# Replacements in a minibinder against ribosome hibernation promoting factor

The target was ribosome hibernation promoting factor from Nitrosospira multiformis.

Target sequence: MNIHVTGRQVEITPALRDYVVSKLNRITQRFDQIVDITVTLSVEKLEHKAEALARVPGNDIFVEADSTDMYVSIDNLVDKLDRQLVRRKEKNENQRTNTVQGTPDQGYLNQ

Starting binder sequence: PPSPAERLFERAARRAERLLRRYLRQGYTVVKYERYRDGEVITIYFVVRRGRIRIRVYLEYRRDDDD

The predicted pose of the binder on its target:
Amino acid sequence: MNIHVTGRQVEITPALRDYVVSKLNRITQRFDQIVDITVTLSVEKLEHKAEALARVPGNDIFVEADSTDMYVSIDNLVDKLDRQLVRRKEKNENQRTNTVQGTPDQGYLNQ
Amino acid sequence: PPSPAERLFERAARRAERLLRRYLRQGYTVVKYERYRDGEVITIYFVVRRGRIRIRVYLEYRRDDDD
Repeated sequence: MNIHVTGRQVEITPALRDYVVSKLNRITQRFDQIVDITVTLSVEKLEHKAEALARVPGNDIFVEADSTDMYVSIDNLVDKLDRQLVRRKEKNENQRTNTVQGTPDQGYLNQ
Repeated sequence: PPSPAERLFERAARRAERLLRRYLRQGYTVVKYERYRDGEVITIYFVVRRGRIRIRVYLEYRRDDDD
């Protein structure tokens, strides 16, 4: 899984990189389907914008957040991404379980 | 003596190079580094990578910011 961080009119300092990467690593530890995540940080007229594109099998997930503080925007972005990934995971599980009938009691190895 | 626009360009370039050196000291590899002027726009752009992490920085300056 690859992480891409882009700064547009934003110097991606090691401190800012660490903040973004550590929050994204917590997401990738919970969601093993992610191929890569691209985060774009930009500043325009005092608006601090954070965008994320998470590539997952099926449809990609795009989220964004703005505020007057880049760290706040990153926090909100990660929260939105987490919520979208949870929602996608639950939808996929519901679709797969519709073909499963009652409880298997015996007759196979269950580890 | 350098004009205000030339001083701004040199300052922006030095800041970008200092940031790049911080990444190099942390073991990042330079994938791309470009610095050019196109009319009123000065562009500084670099990409560095270490393992699975890629950092791209795009800085654009306009000459009318010489105030």

All structures and binding outcomes described here came from computation, and none was measured.

Mutant 1. The starting binder, which served as the first reference, received R to L at position 15, R to E at position 56 and E to R at position 60. Predicted affinity was much lower. In the reference, R15 on the binder's first helix formed a salt bridge with target E11. On the binder's third strand, R56 paired its backbone with target V5 and G7 and lay against T6, while binder E60 made a backbone hydrogen bond to target Q9. The mutant could not be placed reliably on the target, and with three charges altered together, no single replacement could be blamed.

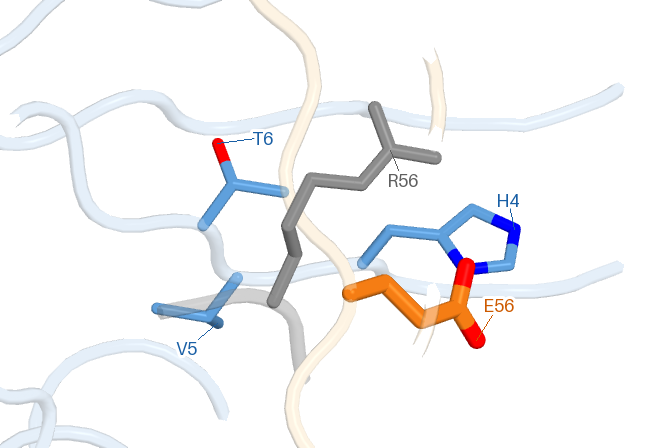
R to E at binder position 56 beside target H4, V5 and T6, with the old side chain gray, the new one orange and target residues blue. Each close-up shows one of several predicted models, with close polar atoms joined by dashes; the discussion ignores those that don't recur across predictions.

Mutant 2. R to H at position 56, made alone, was computed to be strongly unfavorable. No dependable binding arrangement emerged. Histidine has the same backbone groups for pairing with target V5 and G7, so the side chain was the likely cause. Its short, rigid ring may have lain across target T6 less well than the long, flexible arginine.

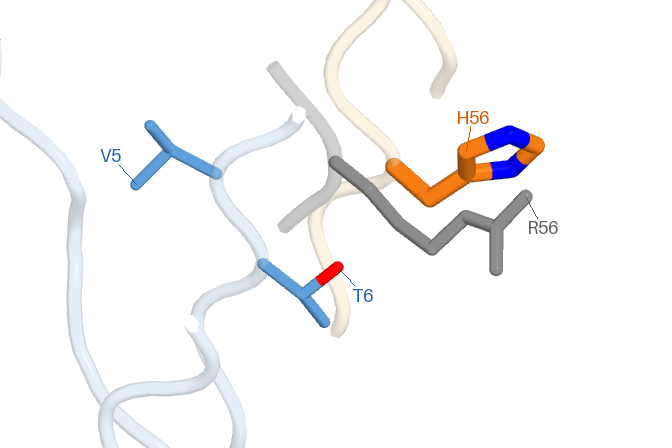
R to H at binder position 56, overlaid on the reference pose near target V5 and T6.

Mutant 3. Together, Q to R at position 26, R to I at position 56 and Y to R at position 58 were expected to hurt greatly. Binder Q26, on the first helix, had touched target P14 and hydrogen-bonded to R17, while binder Y58 had extended the strand pairing to target G7 and Q9. The new arginines might have been repelled by target R17 and R8, but the mutant's placement was too uncertain to check this.

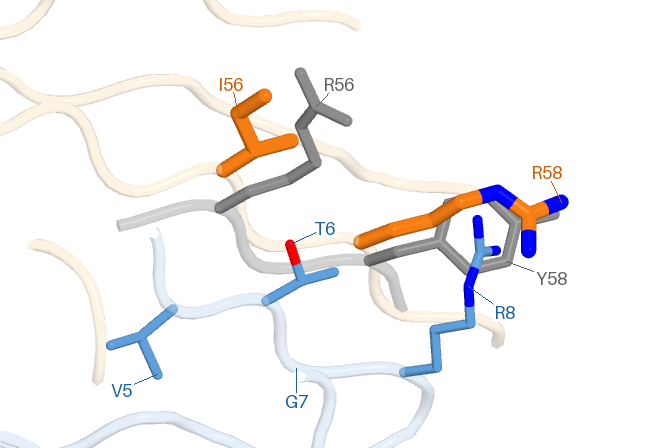
R to I at binder position 56 and Y to R at position 58, overlaid on the reference pose along target V5 to R8.

Mutant 4. With R to M at position 15, R to K at position 22 and L to V at position 59, predicted affinity was far lower. No convincing complex formed. Methionine could not keep the salt bridge to target E11. The other replacements shortened side chains that had rested on the target, binder R22 on target P14 and binder L59 on target Q9 and E11. Any of these could have contributed.

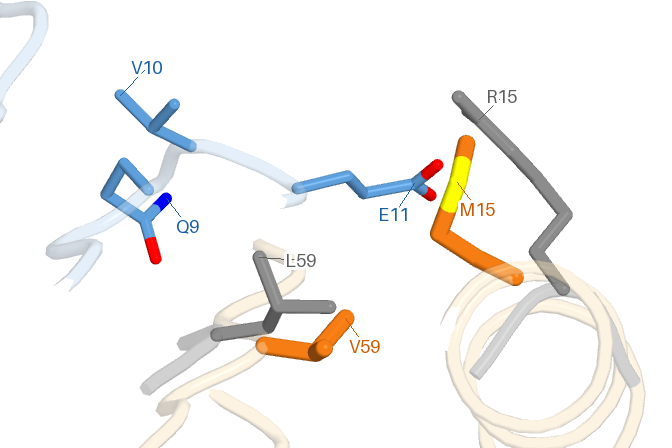
L to V at binder position 59 and R to M at position 15, overlaid on the reference pose near target Q9, V10 and E11.

Mutant 5. The single replacement I to T at position 55 was computed to be highly unfavorable. Binder I55, on the third strand, had nestled against target V5, I12 and R17, and the mutant had no well-defined position on the target. Threonine keeps the branched shape that suits a strand but is smaller and polar, which suggested that this patch needed hydrophobic bulk.

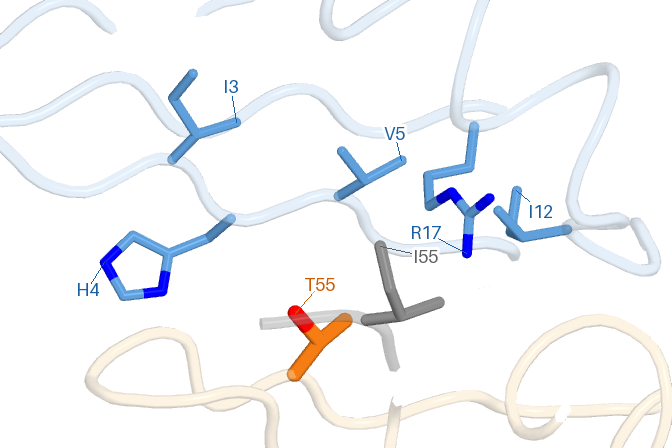
I to T at binder position 55, overlaid on the reference pose among target I3, H4, V5, I12 and R17.

Mutant 6. R to A at position 15 gave a much lower predicted affinity. Alanine has neither the reach nor the charge to pair with target E11, and the binder no longer docked with any certainty. Because this replacement stood alone, it implicated binder R15 directly, plausibly through that salt bridge.

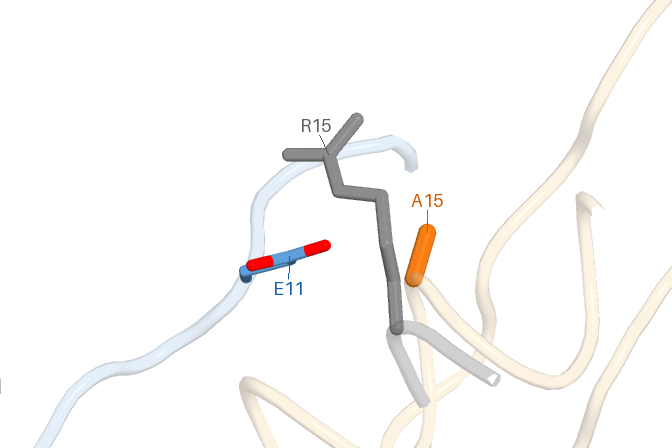
R to A at binder position 15, overlaid on the reference pose opposite target E11.

Mutant 7. Y to W at position 58 was expected to hurt severely. The tyrosine's contacts with target G7 and Q9 had run through its backbone, yet the mutant yielded no trustworthy complex. Those contacts did not explain the result, although an aromatic ring was evidently not enough.

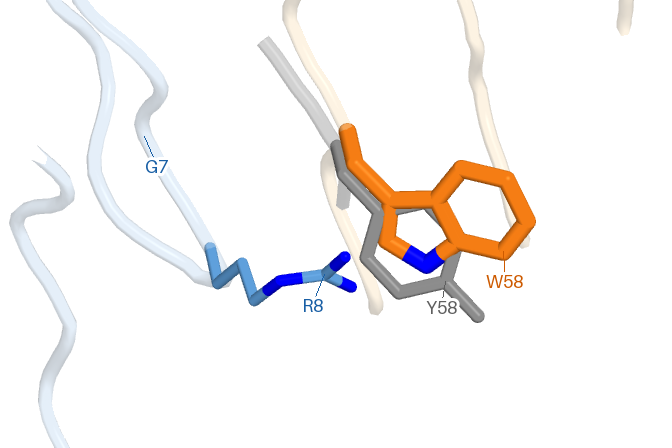
Y to W at binder position 58, overlaid on the reference pose beside target G7 and R8.

Mutant 8. The third strand received R to T at position 54, V to N at position 57 and L to I at position 59, and predicted affinity was higher. Binder T54 kept the pairing with target I3 and V5 and the contact with H4, and binder I59 still met target Q9 and E11. Where valine had only rested against target I12, binder N57 also hydrogen-bonded to its backbone. On the helix, binder L19 traded target I12 for T13, and binder Y23 gained a bond to the backbone of target T13. The new bonds and the strand-forming tendency of threonine and isoleucine were both plausible causes. This mutant became the reference.

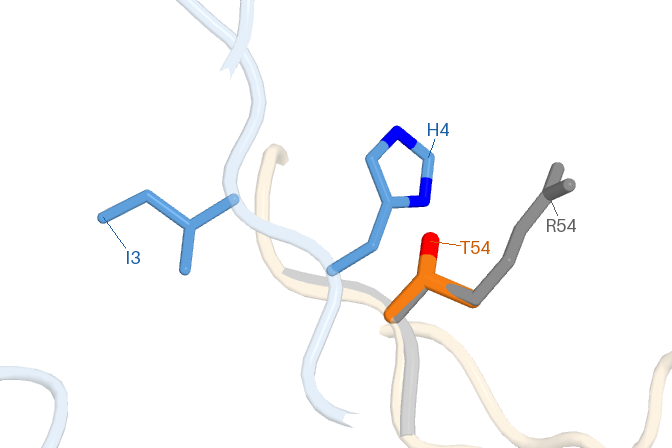
R to T at binder position 54, with target I3 and H4.

Mutant 9. R to V at position 63 was computed to be favorable. Neither side chain at this loop position made lasting contact with the target, so any benefit was presumably indirect. Elsewhere, binder Y58 settled against target T6 and binder E60 gained a hydrogen bond to target Q9, while the helix lost some packing against target E11 and R17. The replacement was carried forward into the new reference.

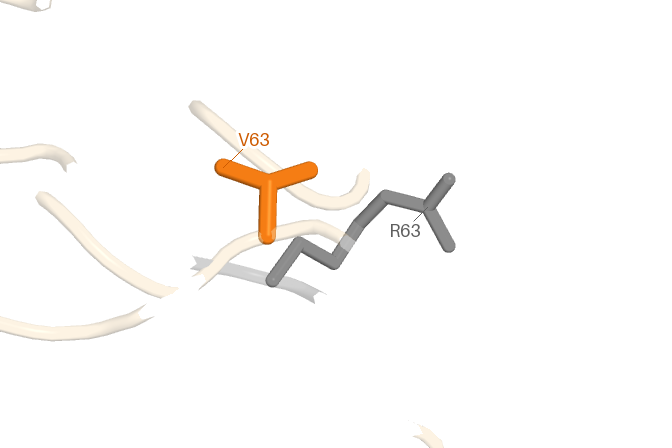
R to V at binder position 63, with the earlier binder overlaid on the new pose and no target residue near enough to draw.

Mutant 10. Combining R to L at position 22, N to K at position 57 and Y to Q at position 58 made predicted affinity much lower. The binding geometry became uncertain. In the reference, binder R22 touched target P14, binder N57 bonded to the backbone of target I12, and binder Y58 lay over target T6 and R8. Lysine may have been too long for the asparagine's site, and glutamine offered no broad ring, but these effects could not be separated.

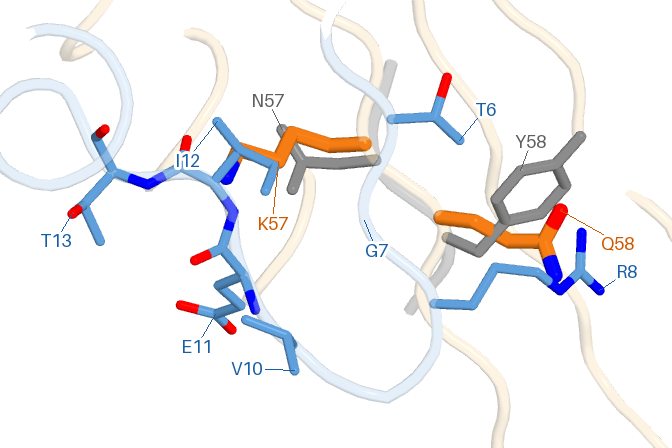
N to K at binder position 57 and Y to Q at position 58, overlaid on the reference pose near target T6 to R8 and V10 to T13.

Mutant 11. D to S at position 38, R to D at position 52 and R to K at position 56 were jointly expected to help. Binder S38, on the first strand, had no persistent target contact. Binder D52, in a loop, kept the contact with target M1 and the backbone pairing with I3. Binder K56 gave up arginine's hydrogen bond to target H4 but retained target V5, T6 and G7, consistent with a long, flexible side chain sufficing there. Binder N57 also gained a bond to the backbone of target G7, and the helix regained packing on target E11 and R17. The credit could not be divided, and all three replacements entered the reference.

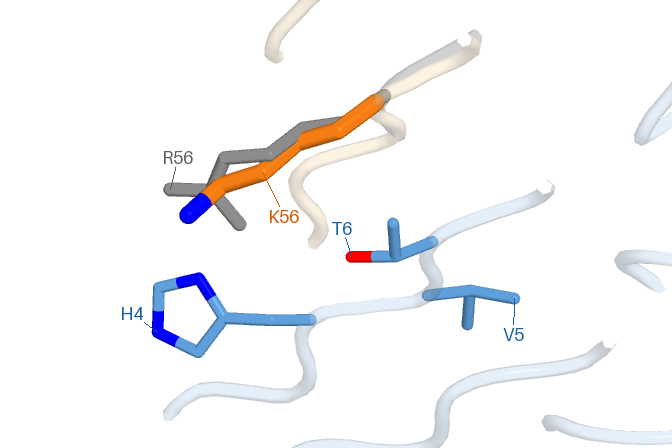
R to K at binder position 56, with target H4, V5 and T6.

Mutant 12. After D to E at position 64, predicted affinity was lower. This loop residue kept its charge and engaged the target in neither form. Binder Y23 gained contact with target I12, and binder Y58 a hydrogen bond to target R8, so the contacts did not account for the decline.

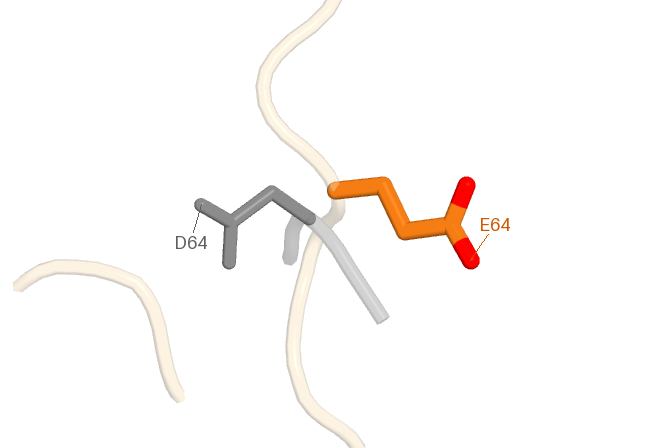
D to E at binder position 64, with no target residue close enough to show.

Mutant 13. A to T at position 13, V to E at position 31 and Y to R at position 36 left predicted affinity essentially unchanged. None of these residues, on the first helix and first strand, held a target contact. Small shifts elsewhere may have cancelled, as binder Y58 gained backbone pairing with target Q9 while binder N57 lost its bond to target G7. Mutant 11 remained the reference.

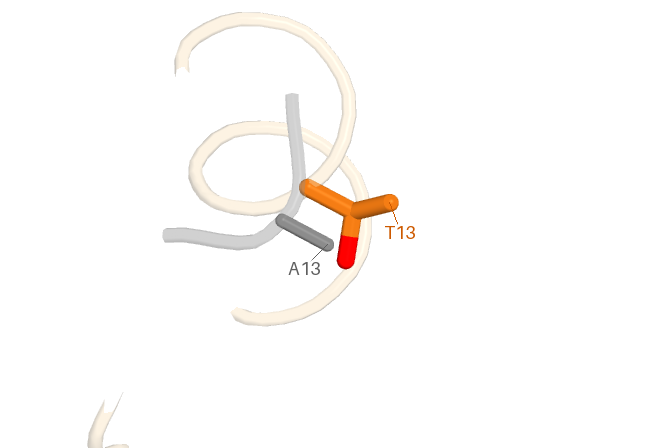
A to T at binder position 13, with no target residue within drawing range.

Mutant 14. The set of Q to E at position 26, E to R at position 34 and D to Q at position 67 was computed to be unfavorable. Binder E26 formed a salt bridge with target R17 in place of a hydrogen bond but no longer touched target P14, and binder N57 lost its bond to target G7. The salt bridge may not have repaid those losses. Positions 34, on the first strand, and 67, at the chain's end, lay outside the interface but could have acted indirectly.

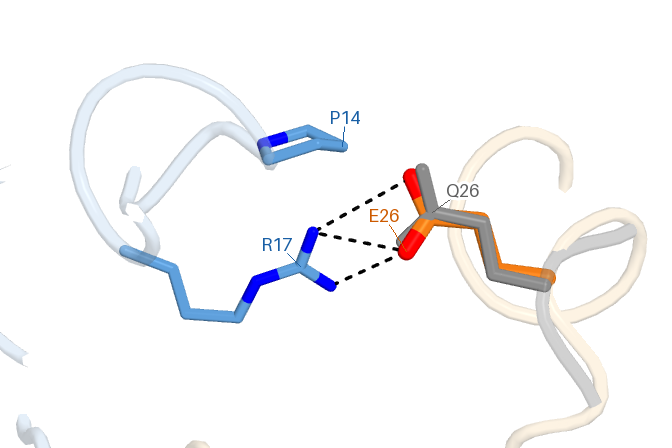
Q to E at binder position 26, with target P14 and R17.

Mutant 15. L to R at position 19, R to M at position 22 and Y to L at position 58 were expected to hurt substantially. On the helix, binder R19 made a salt bridge with target E11 instead of packing against E11 and I12, and binder M22 still touched target P14. Binder L58 paired with the target strand but no longer covered its T6 and R8, and binder E60 lost its salt bridge to target R8 and hydrogen bond to Q9. Again, a new charge pair apparently failed to offset what was lost around it.

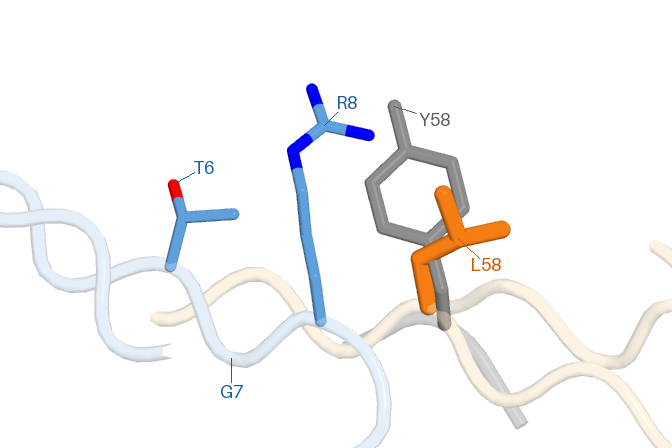
Y to L at binder position 58, with target T6, G7 and R8.

Mutant 16. With Y to R at position 28, D to L at position 52 and I to K at position 53, predicted affinity was far lower. No reliable bound structure resulted. Binder Y28, in a loop, had hydrogen-bonded to target R17, which an arginine would tend to repel. Binder I53, on the third strand, had leaned on target V21, a hydrophobic partner poorly suited to lysine's charge. Neither explanation was tested alone.

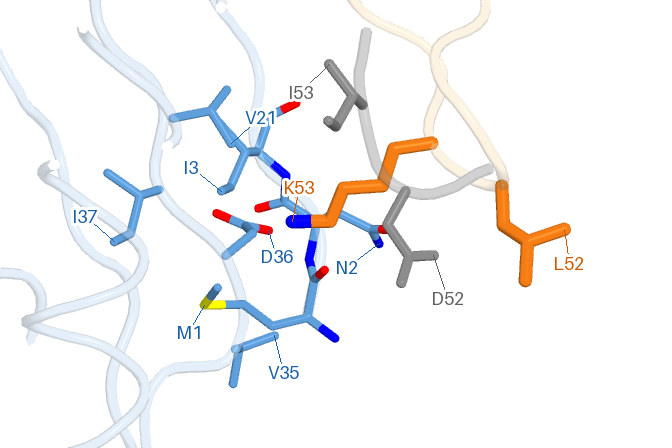
D to L at binder position 52 and I to K at position 53, overlaid on the reference pose near target residues including M1, I3 and V21.

Mutant 17. D to W at position 52, K to Q at position 56 and Y to E at position 58 were computed to be unfavorable. Strand pairing survived, and binder Q56 reproduced the lysine's contacts. However, binder W52 lost target M1, binder E58 lacked the tyrosine's packing on target T6 and R8, and binder E60 lost its salt bridge to target R8. A negative charge at position 58 thus seemed no substitute for the ring, despite the nearby arginine.

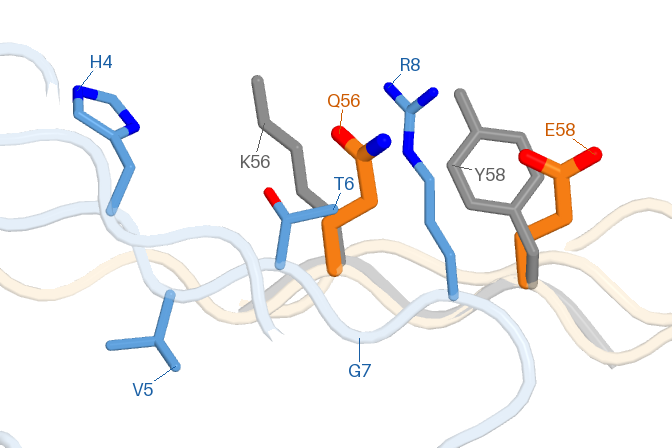
K to Q at binder position 56 and Y to E at position 58, along target H4 to R8.

Mutant 18. A to K at position 12, on the first helix, was expected to hurt. Neither residue contacted the target steadily, but binder E60 lost its salt bridge to target R8, and its hydrogen bond to target Q9 gave way to a backbone one. That may have been the cost, although the contacts did not reveal how the lysine brought it about.

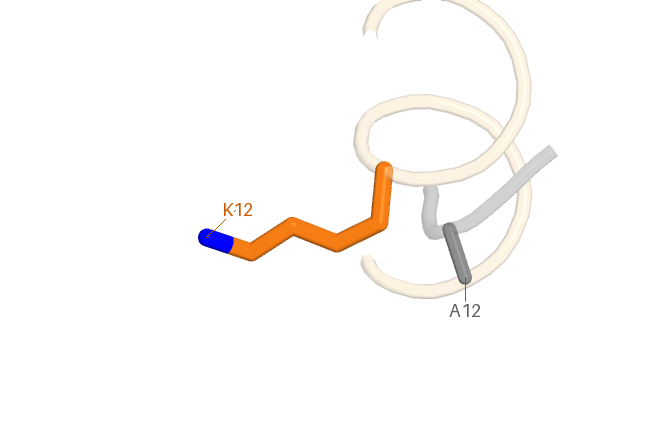
A to K at binder position 12, with no target residue near enough to appear.

The best design overall was mutant 11, whose predicted affinity was much higher than that of the starting binder and whose interface was modelled with confidence. It carried S38, D52, T54, K56, N57, I59 and V63.

Final binder sequence: PPSPAERLFERAARRAERLLRRYLRQGYTVVKYERYRSGEVITIYFVVRRGDITIKNYIEYRVDDDD

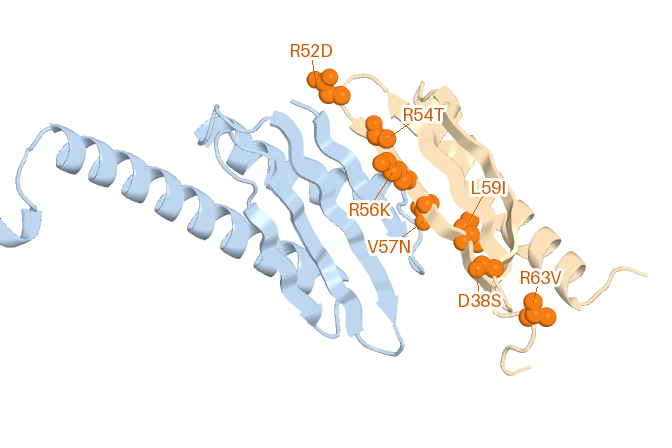
The whole final complex, with the target pale blue, the binder pale orange and side chains that differ from the start shown as orange spheres.

The predictions favored a binder strand that paired with the backbone of target I3, V5 and G7 through binder positions 52, 54, 56 and 58. Side chains along it still mattered. The preferred pattern had hydrophobic isoleucine at 55 and probably 53, a long, flexible lysine or arginine at 56, and tyrosine at 58 over target T6 and R8. It also included asparagine at 57, which in the final design bonded to the backbone of target G7, V10 and I12, and glutamate at 60, facing target R8 and Q9.

Beside that strand, the predictions favored binder R15 opposite target E11, binder L19 against target E11 and I12, and binder R22, Y23, Q26 and Y28 around target P14 and R17. Among interface positions, the evidence was firmest for 15, 55, 56 and 58, each of which was replaced alone. The predictions argued against removing the arginine at 15, a small polar residue at 55, histidine at 56 and every tested substitute for tyrosine at 58. More tentatively, they disfavored positive charges facing target R17 or V21, and new salt bridges gained at the expense of existing packing.